The target is a phosphomevalonate dehydratase small subunit-like domain-containing protein.

Target sequence: MKMKGRIVNGGNASGQAVVLDVPFSFIGDFDPNSGKITIPNHSMFGQSIAGRILVCPTGKGGTIAPFIAYEAMKKGNAPAAILCREADPILCESALAIDIPMLDSFDEDLYGMIENGQSVSIENDDVSVNE

Starting nanobody, numbered sequentially along the chain: QVQLQESGGGLVQAGGSLRLSCAASGRTFSIFAVGWFRQAPGKEREFVATIFTRNGNTYYTDSVKGRFTISRDNAKNTVYLQMNSLKPDDTAVYYCAATEDEEADSIYAEDYDYWGQGTQVTVSS

Predicted structure:
């Protein structure tokens, strides 16, 4: 299955999807020392996003988020890419700070196309989900 | 509501150490971040450090990096600020603050809902 998104930060990446149904911030929703999701009472709590494709609806802001993302990158715990329904400016800055692909505003319903654990490939504005 | 009480302030010589404590009581389960701010005479209150409750992430202002460590004891609902290698410029009233807002920037005083009364730290040269 394929879709196209708007490029927020360009590049190529591949990995398994981690799909969140709530907005994401590197500040409180993520531990840079382990790469794990820390959202309380969420089905993805404790799931690592290190080297994986993070899918979320949008970001939450917070001007220190890019710093936390950068710490994660230095430790090898950053995600490989971010796909979202609508980019938040601070989440964009985080993706730029760690230089990973980020796309939003897809031509298909992102949540109808990608499930947790599926293999996802990103090539510029093209996203492919294993069939 | 949340109530915060600082302790551990005092007089110390330059190069010395102090540990501040911030004890939280009340509805502490909803706290997202606990921060330390300080205010020297005639100056505005400035951010020092913050710790996030979900994951233990910390963030420090540049002037205290490497000298100060913020930490948390969940069992006691207490946050600590370990201050090492103190300088006369660290002299201030230190305030503990807390917020329940997971979307707050956490480095701005305006984003904090609850405040302690402050504890004086004086560093002599």

Every structure and effect here is a computer prediction, and none has been confirmed by experiment.

## Candidate 1

Problem: If R54L is made in the starting nanobody, our first template, would you predict a stronger or weaker binder?

Solution: Much weaker. In CDR2, R54 forms a salt bridge with target D29 and rests against G28 and P40, despite the like charge of nearby K60. With leucine, no reliable complex emerges, probably because a hydrocarbon side chain cannot pair with D29.

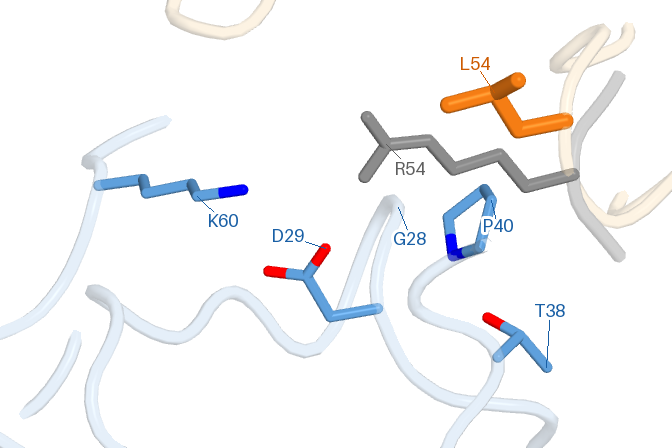
R54L beside target G28, D29, P40 and K60, with the old side chain gray, the new one orange and target residues blue. In every panel, a dashed line is a polar contact in that particular model; the text counts only contacts that most of the models share.

## Candidate 2

Problem: How does F32Y/Y59W/E103D change predicted affinity?

Solution: It probably raises it. In CDR1, Y32 gives up phenylalanine's contact with target I27 but adds a hydrogen bond to the G28 backbone. W59 in CDR2 covers the target's helical I64 and F67, as tyrosine did. In CDR3, the shorter D103 trades contact with target K60 for a hydrogen bond to the G61 backbone. The new bonds may help, though no single mutation can be credited. This becomes the template.

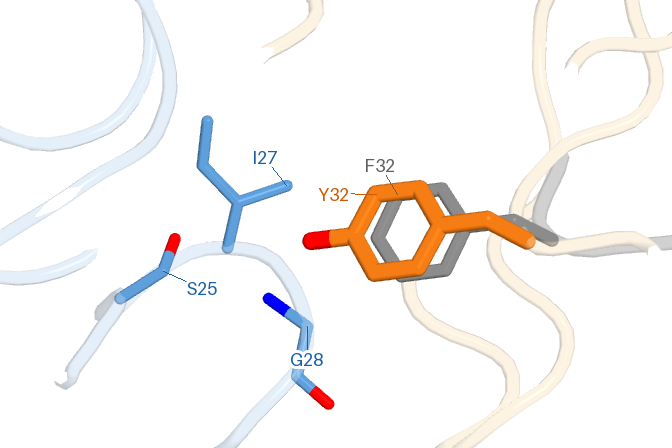
F32Y beside target S25, I27 and G28.

## Candidate 3

Problem: Claim: F52V/D111E is predicted to bind better than the template. Agree or disagree?

Solution: Agree. F52 in CDR2 touches target I27 and I64, while the smaller valine reaches only I27. Position 111 in CDR3 makes no lasting contact either way. Binder R54 gains a hydrogen bond to the target's G28 backbone as Y32 loses one. These shifts do not clearly explain the gain. Both mutations join the template.

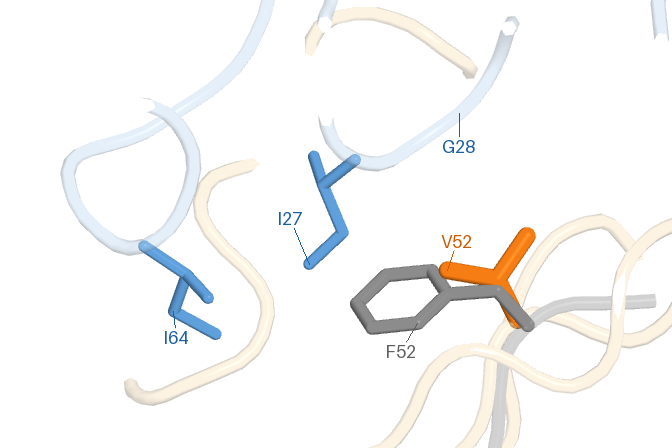
F52V beside target I27, G28 and I64.

## Candidate 4

Problem: True or false: V52G/R54D/A104Q changes predicted binding very little.

Solution: False; it deteriorates sharply, leaving no dependable pose. Glycine removes the side chain that meets target I27, and aspartate puts a negative charge beside target D29. Glutamine replaces a CDR3 alanine that only grazes target G61 and G62. Any of the three could contribute.

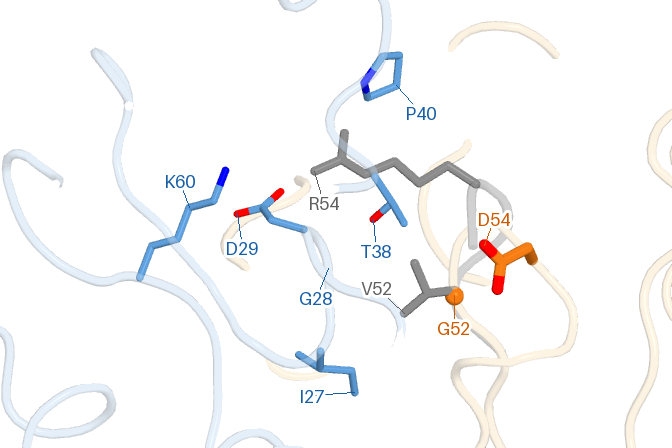
R54D and V52G laid onto the template's pose, near target I27, D29 and P40.

## Candidate 5

Problem: Can you help me understand how N55D/N57D/E102T affects recognition of the target?

Solution: Predicted recognition suffers badly. Both CDR2 asparagines hydrogen-bond to the backbone of target I27 and F30, and N55 also bonds to G28 and T38. Aspartate lacks their amide hydrogen-bond donor, while threonine removes binder E102's salt bridge to target K60. These losses together may explain why no convincing complex forms.

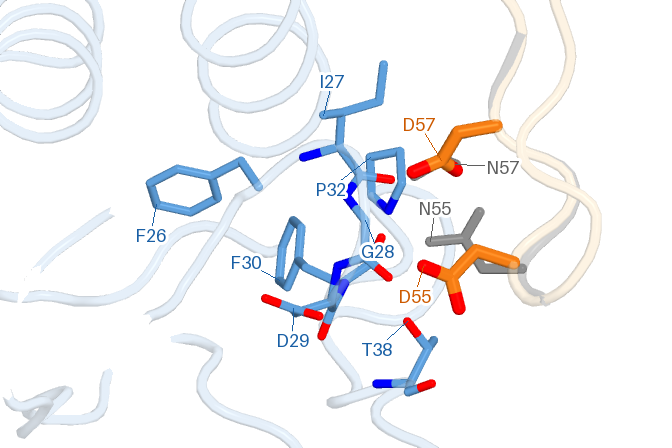
N55D and N57D laid onto the template's pose, near target I27, G28, F30 and T38.

## Candidate 6

Problem: R54D/I107V: good idea or bad idea for binding?

Solution: Bad idea; predicted binding drops. D54 still touches target P40 but loses the D29 salt bridge and G28 hydrogen bond. V107 in CDR3 keeps isoleucine's contact with target I64, so position 54 is the likelier cause.

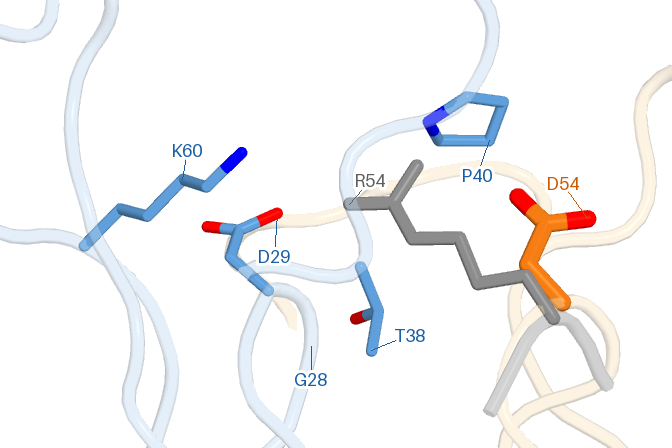
R54D beside target G28, D29, P40 and K60.

## Candidate 7

Problem: Would you expect V52W/R54A/A104L to give a stronger or weaker binder?

Solution: Far weaker, in the prediction. W52 reaches target I64 as well as I27, and L104 brushes I27 and G62. However, A54 keeps only the contact with target P40, and binder D103 loses its bond to G61. Added hydrophobic bulk apparently does not make up for these polar interactions.

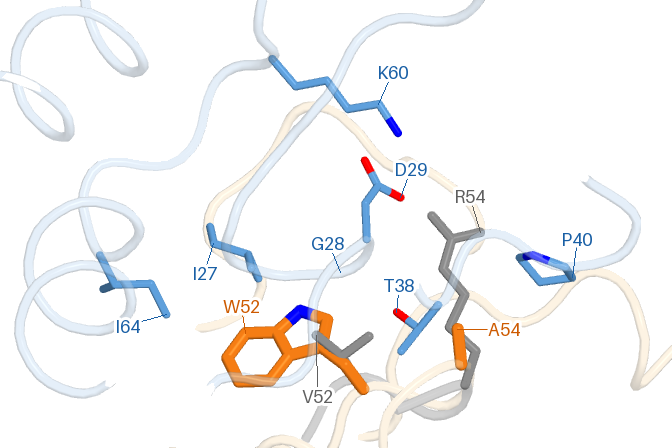
R54A and V52W beside target I27, D29, P40 and I64.

## Candidate 8

Problem: What does Y32H/N55M do to predicted affinity?

Solution: It probably lowers it greatly. Histidine replaces the ring lying against target G28, and methionine cannot reproduce asparagine's hydrogen bonds to the target backbone and T38. No trustworthy pose remains. Losing N55 is the more plausible cause, though it is not tested alone.

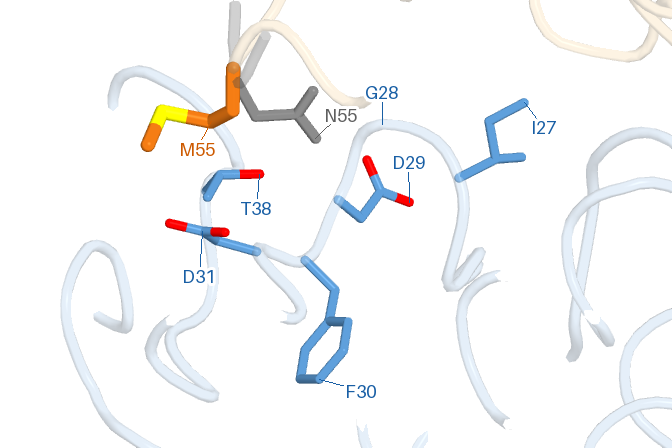
N55M beside target I27, G28, F30 and T38.

## Candidate 9

Problem: Claim: R54N/D103E/I107L is a better binder than the template. Agree or disagree?

Solution: Disagree; it is predicted to bind far worse. N54 keeps the hydrogen bond to target G28 but loses D29 and P40. E103 returns to target K60, abandoning G61. L107 still meets target I64, while binder V52 loses I27. Preserving the G28 bond is not enough in this combination.

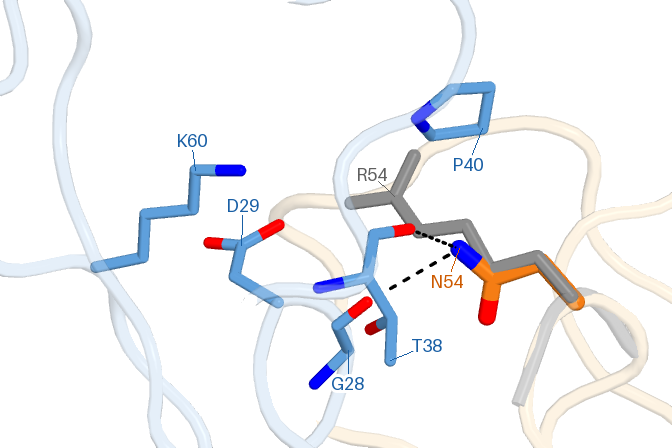
R54N beside target G28, D29, P40 and K60.

## Candidate 10

Problem: True or false: S106T changes predicted binding very little.

Solution: True. Serine and threonine at this CDR3 position both just skim target I64, so the extra methyl group seems to have little to do. The template keeps serine.

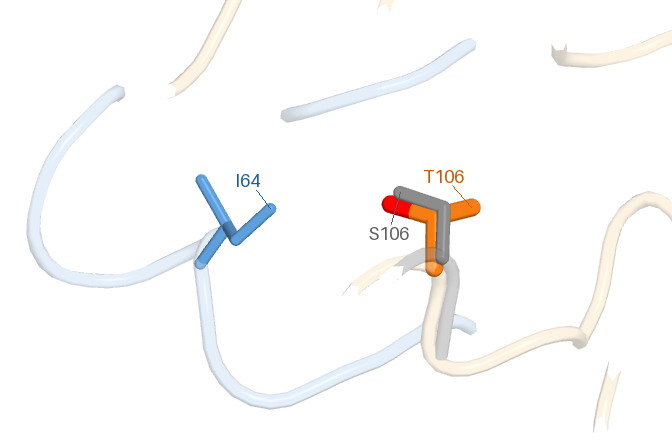
S106T beside target I64.

## Candidate 11

Problem: I wonder how T58Y affects recognition of the target?

Solution: Predicted recognition improves. Position 58 in CDR2 has only a glancing contact with the target's helical I68, before and after. The gain belongs to this mutation, but the contacts do not explain it. Y58 enters the template.

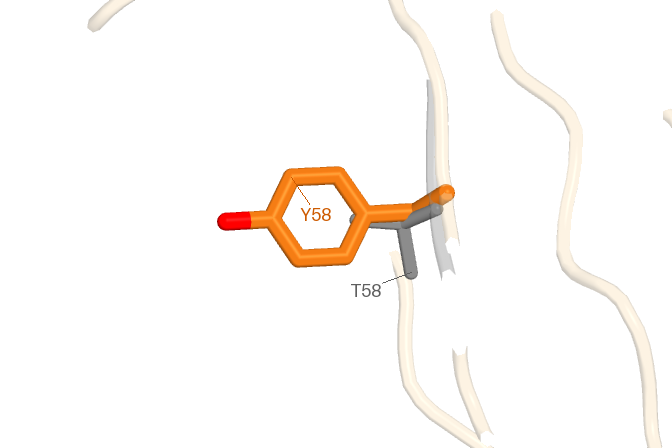
T58Y, with no target residue close enough to be drawn.

## Candidate 12

Problem: V52F/S106V/I107D: good idea or bad idea?

Solution: Bad idea; predicted binding drops steeply. F52 still meets target I27 and V106 still skims I64, but D107 sets a charge against that hydrophobic isoleucine, which is probably costly. Binder R54, though unchanged, also loses its bonds to target G28 and D29.

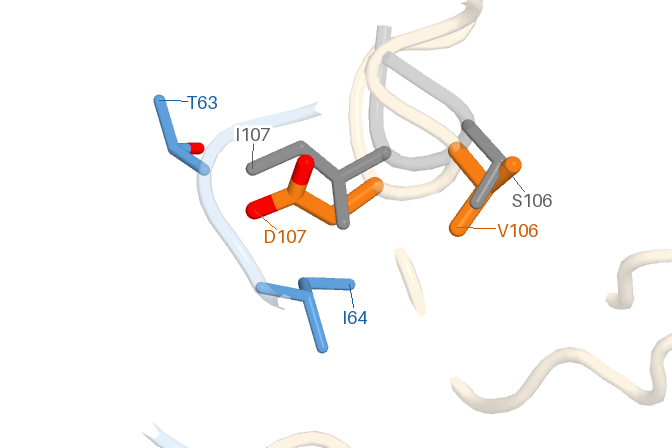
I107D and S106V beside target T63 and I64.

## Candidate 13

Problem: With R54Y, would you predict a stronger or weaker binder?

Solution: Weaker. Tyrosine retains the contact with target P40 but neither the D29 salt bridge nor the G28 hydrogen bond. With nothing else mutated, this suggests that packing alone cannot replace arginine's polar interactions.

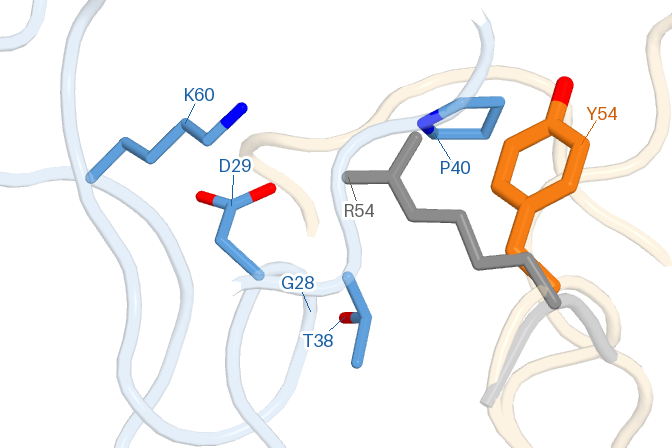
R54Y beside target G28, D29, P40 and K60.

## Candidate 14

Problem: How does D105R change predicted affinity?

Solution: It probably lowers it drastically. D105 in CDR3 nestles against target G62 and T63, hydrogen-bonding to both the backbone and side chain of T63. Arginine is longer, positive and suited to donating hydrogen bonds, so it likely cannot fill that role. No credible complex results.

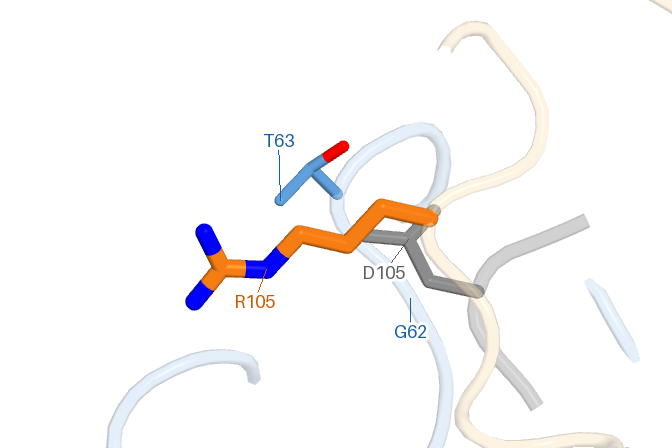
D105R beside target G62 and T63.

## Candidate 15

Problem: Claim: R54Q/D105L outperforms the template. Agree or disagree?

Solution: Disagree; predicted binding is much worse. Q54 merely grazes target P40. L105 lies against target I27 and I64 and makes backbone bonds with T63 and I64, but loses the bond to the T63 side chain. Binder W59 and E102 gain contacts while Y32, V52 and N55 lose some, suggesting a shifted, poorer fit.

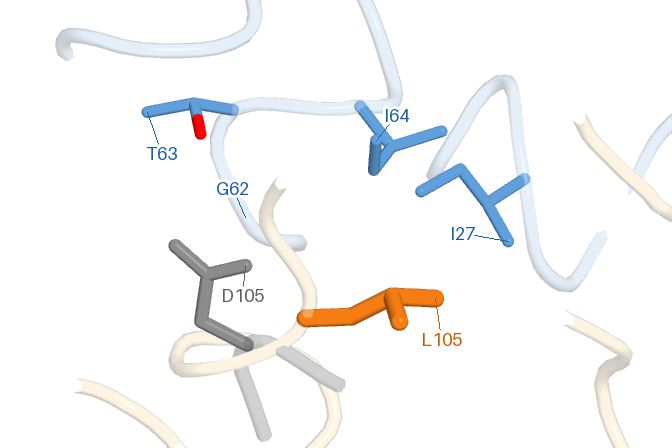
D105L beside target I27, G62, T63 and I64.

## Candidate 16

Problem: True or false: A104I/D105E changes predicted binding very little.

Solution: False; it deteriorates greatly. I104 skirts target G61 and G62 as alanine did, and E105 retains the T63 hydrogen bonds. Yet binder V52 loses target I27, W59 swaps F67 for I27, and I107 loses I64. The larger side chains may disturb the surrounding packing.

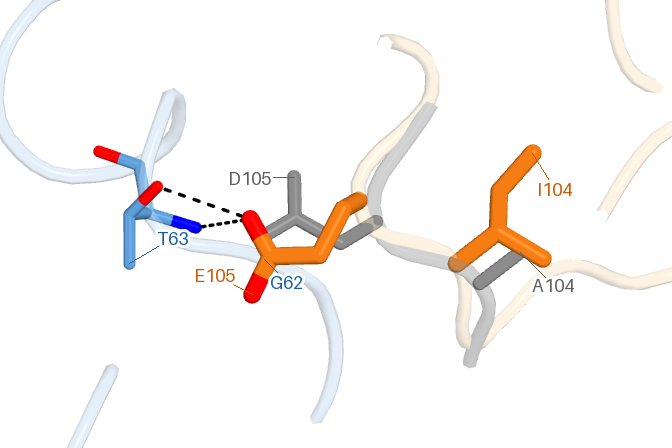
D105E and A104I beside target G62 and T63.

## What the predictions favor

The best design is candidate 11, carrying F32Y/F52V/T58Y/Y59W/E103D/D111E. It has a confidently modelled interface and is predicted to bind far better than the start.

Final sequence: QVQLQESGGGLVQAGGSLRLSCAASGRTFSIYAVGWFRQAPGKEREFVATIVTRNGNYWYTDSVKGRFTISRDNAKNTVYLQMNSLKPDDTAVYYCAATEDEDADSIYAEEYDYWGQGTQVTVSS

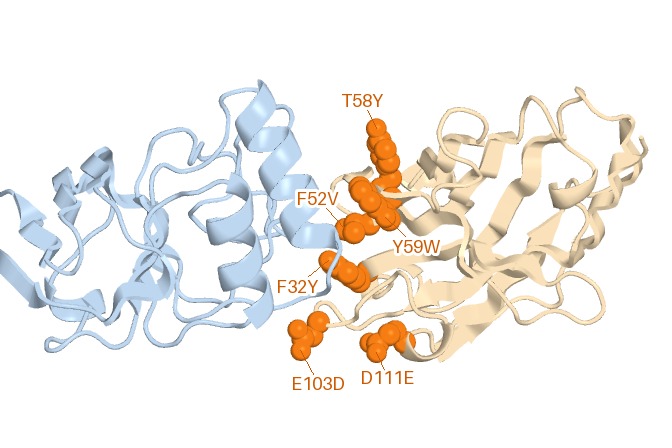
The final complex, with the target pale blue, the binder pale orange and the mutated side chains as orange spheres.

Along the target's loops, the predictions favor precisely placed polar groups. The binder's R54 pairs with D29, its N55 and N57 amides engage the backbone from I27 to F30, and its short, acidic D105 holds T63. Binder E102 pairs with K60 and D103 bonds to G61, though neither is tested alone.

Against target I27, I64 and F67, the favored side chains are hydrophobic: V52, I107 and W59, respectively. Tyrosine is favored at binder position 58 for unclear reasons, and Y32 lies against target G28.

The predictions argue against replacing the binder's R54 or D105, since every such candidate fares worse. With less certainty, because the mutations come in combinations, they also discourage losing the two asparagines, enlarging A104 or placing a charge at position 107.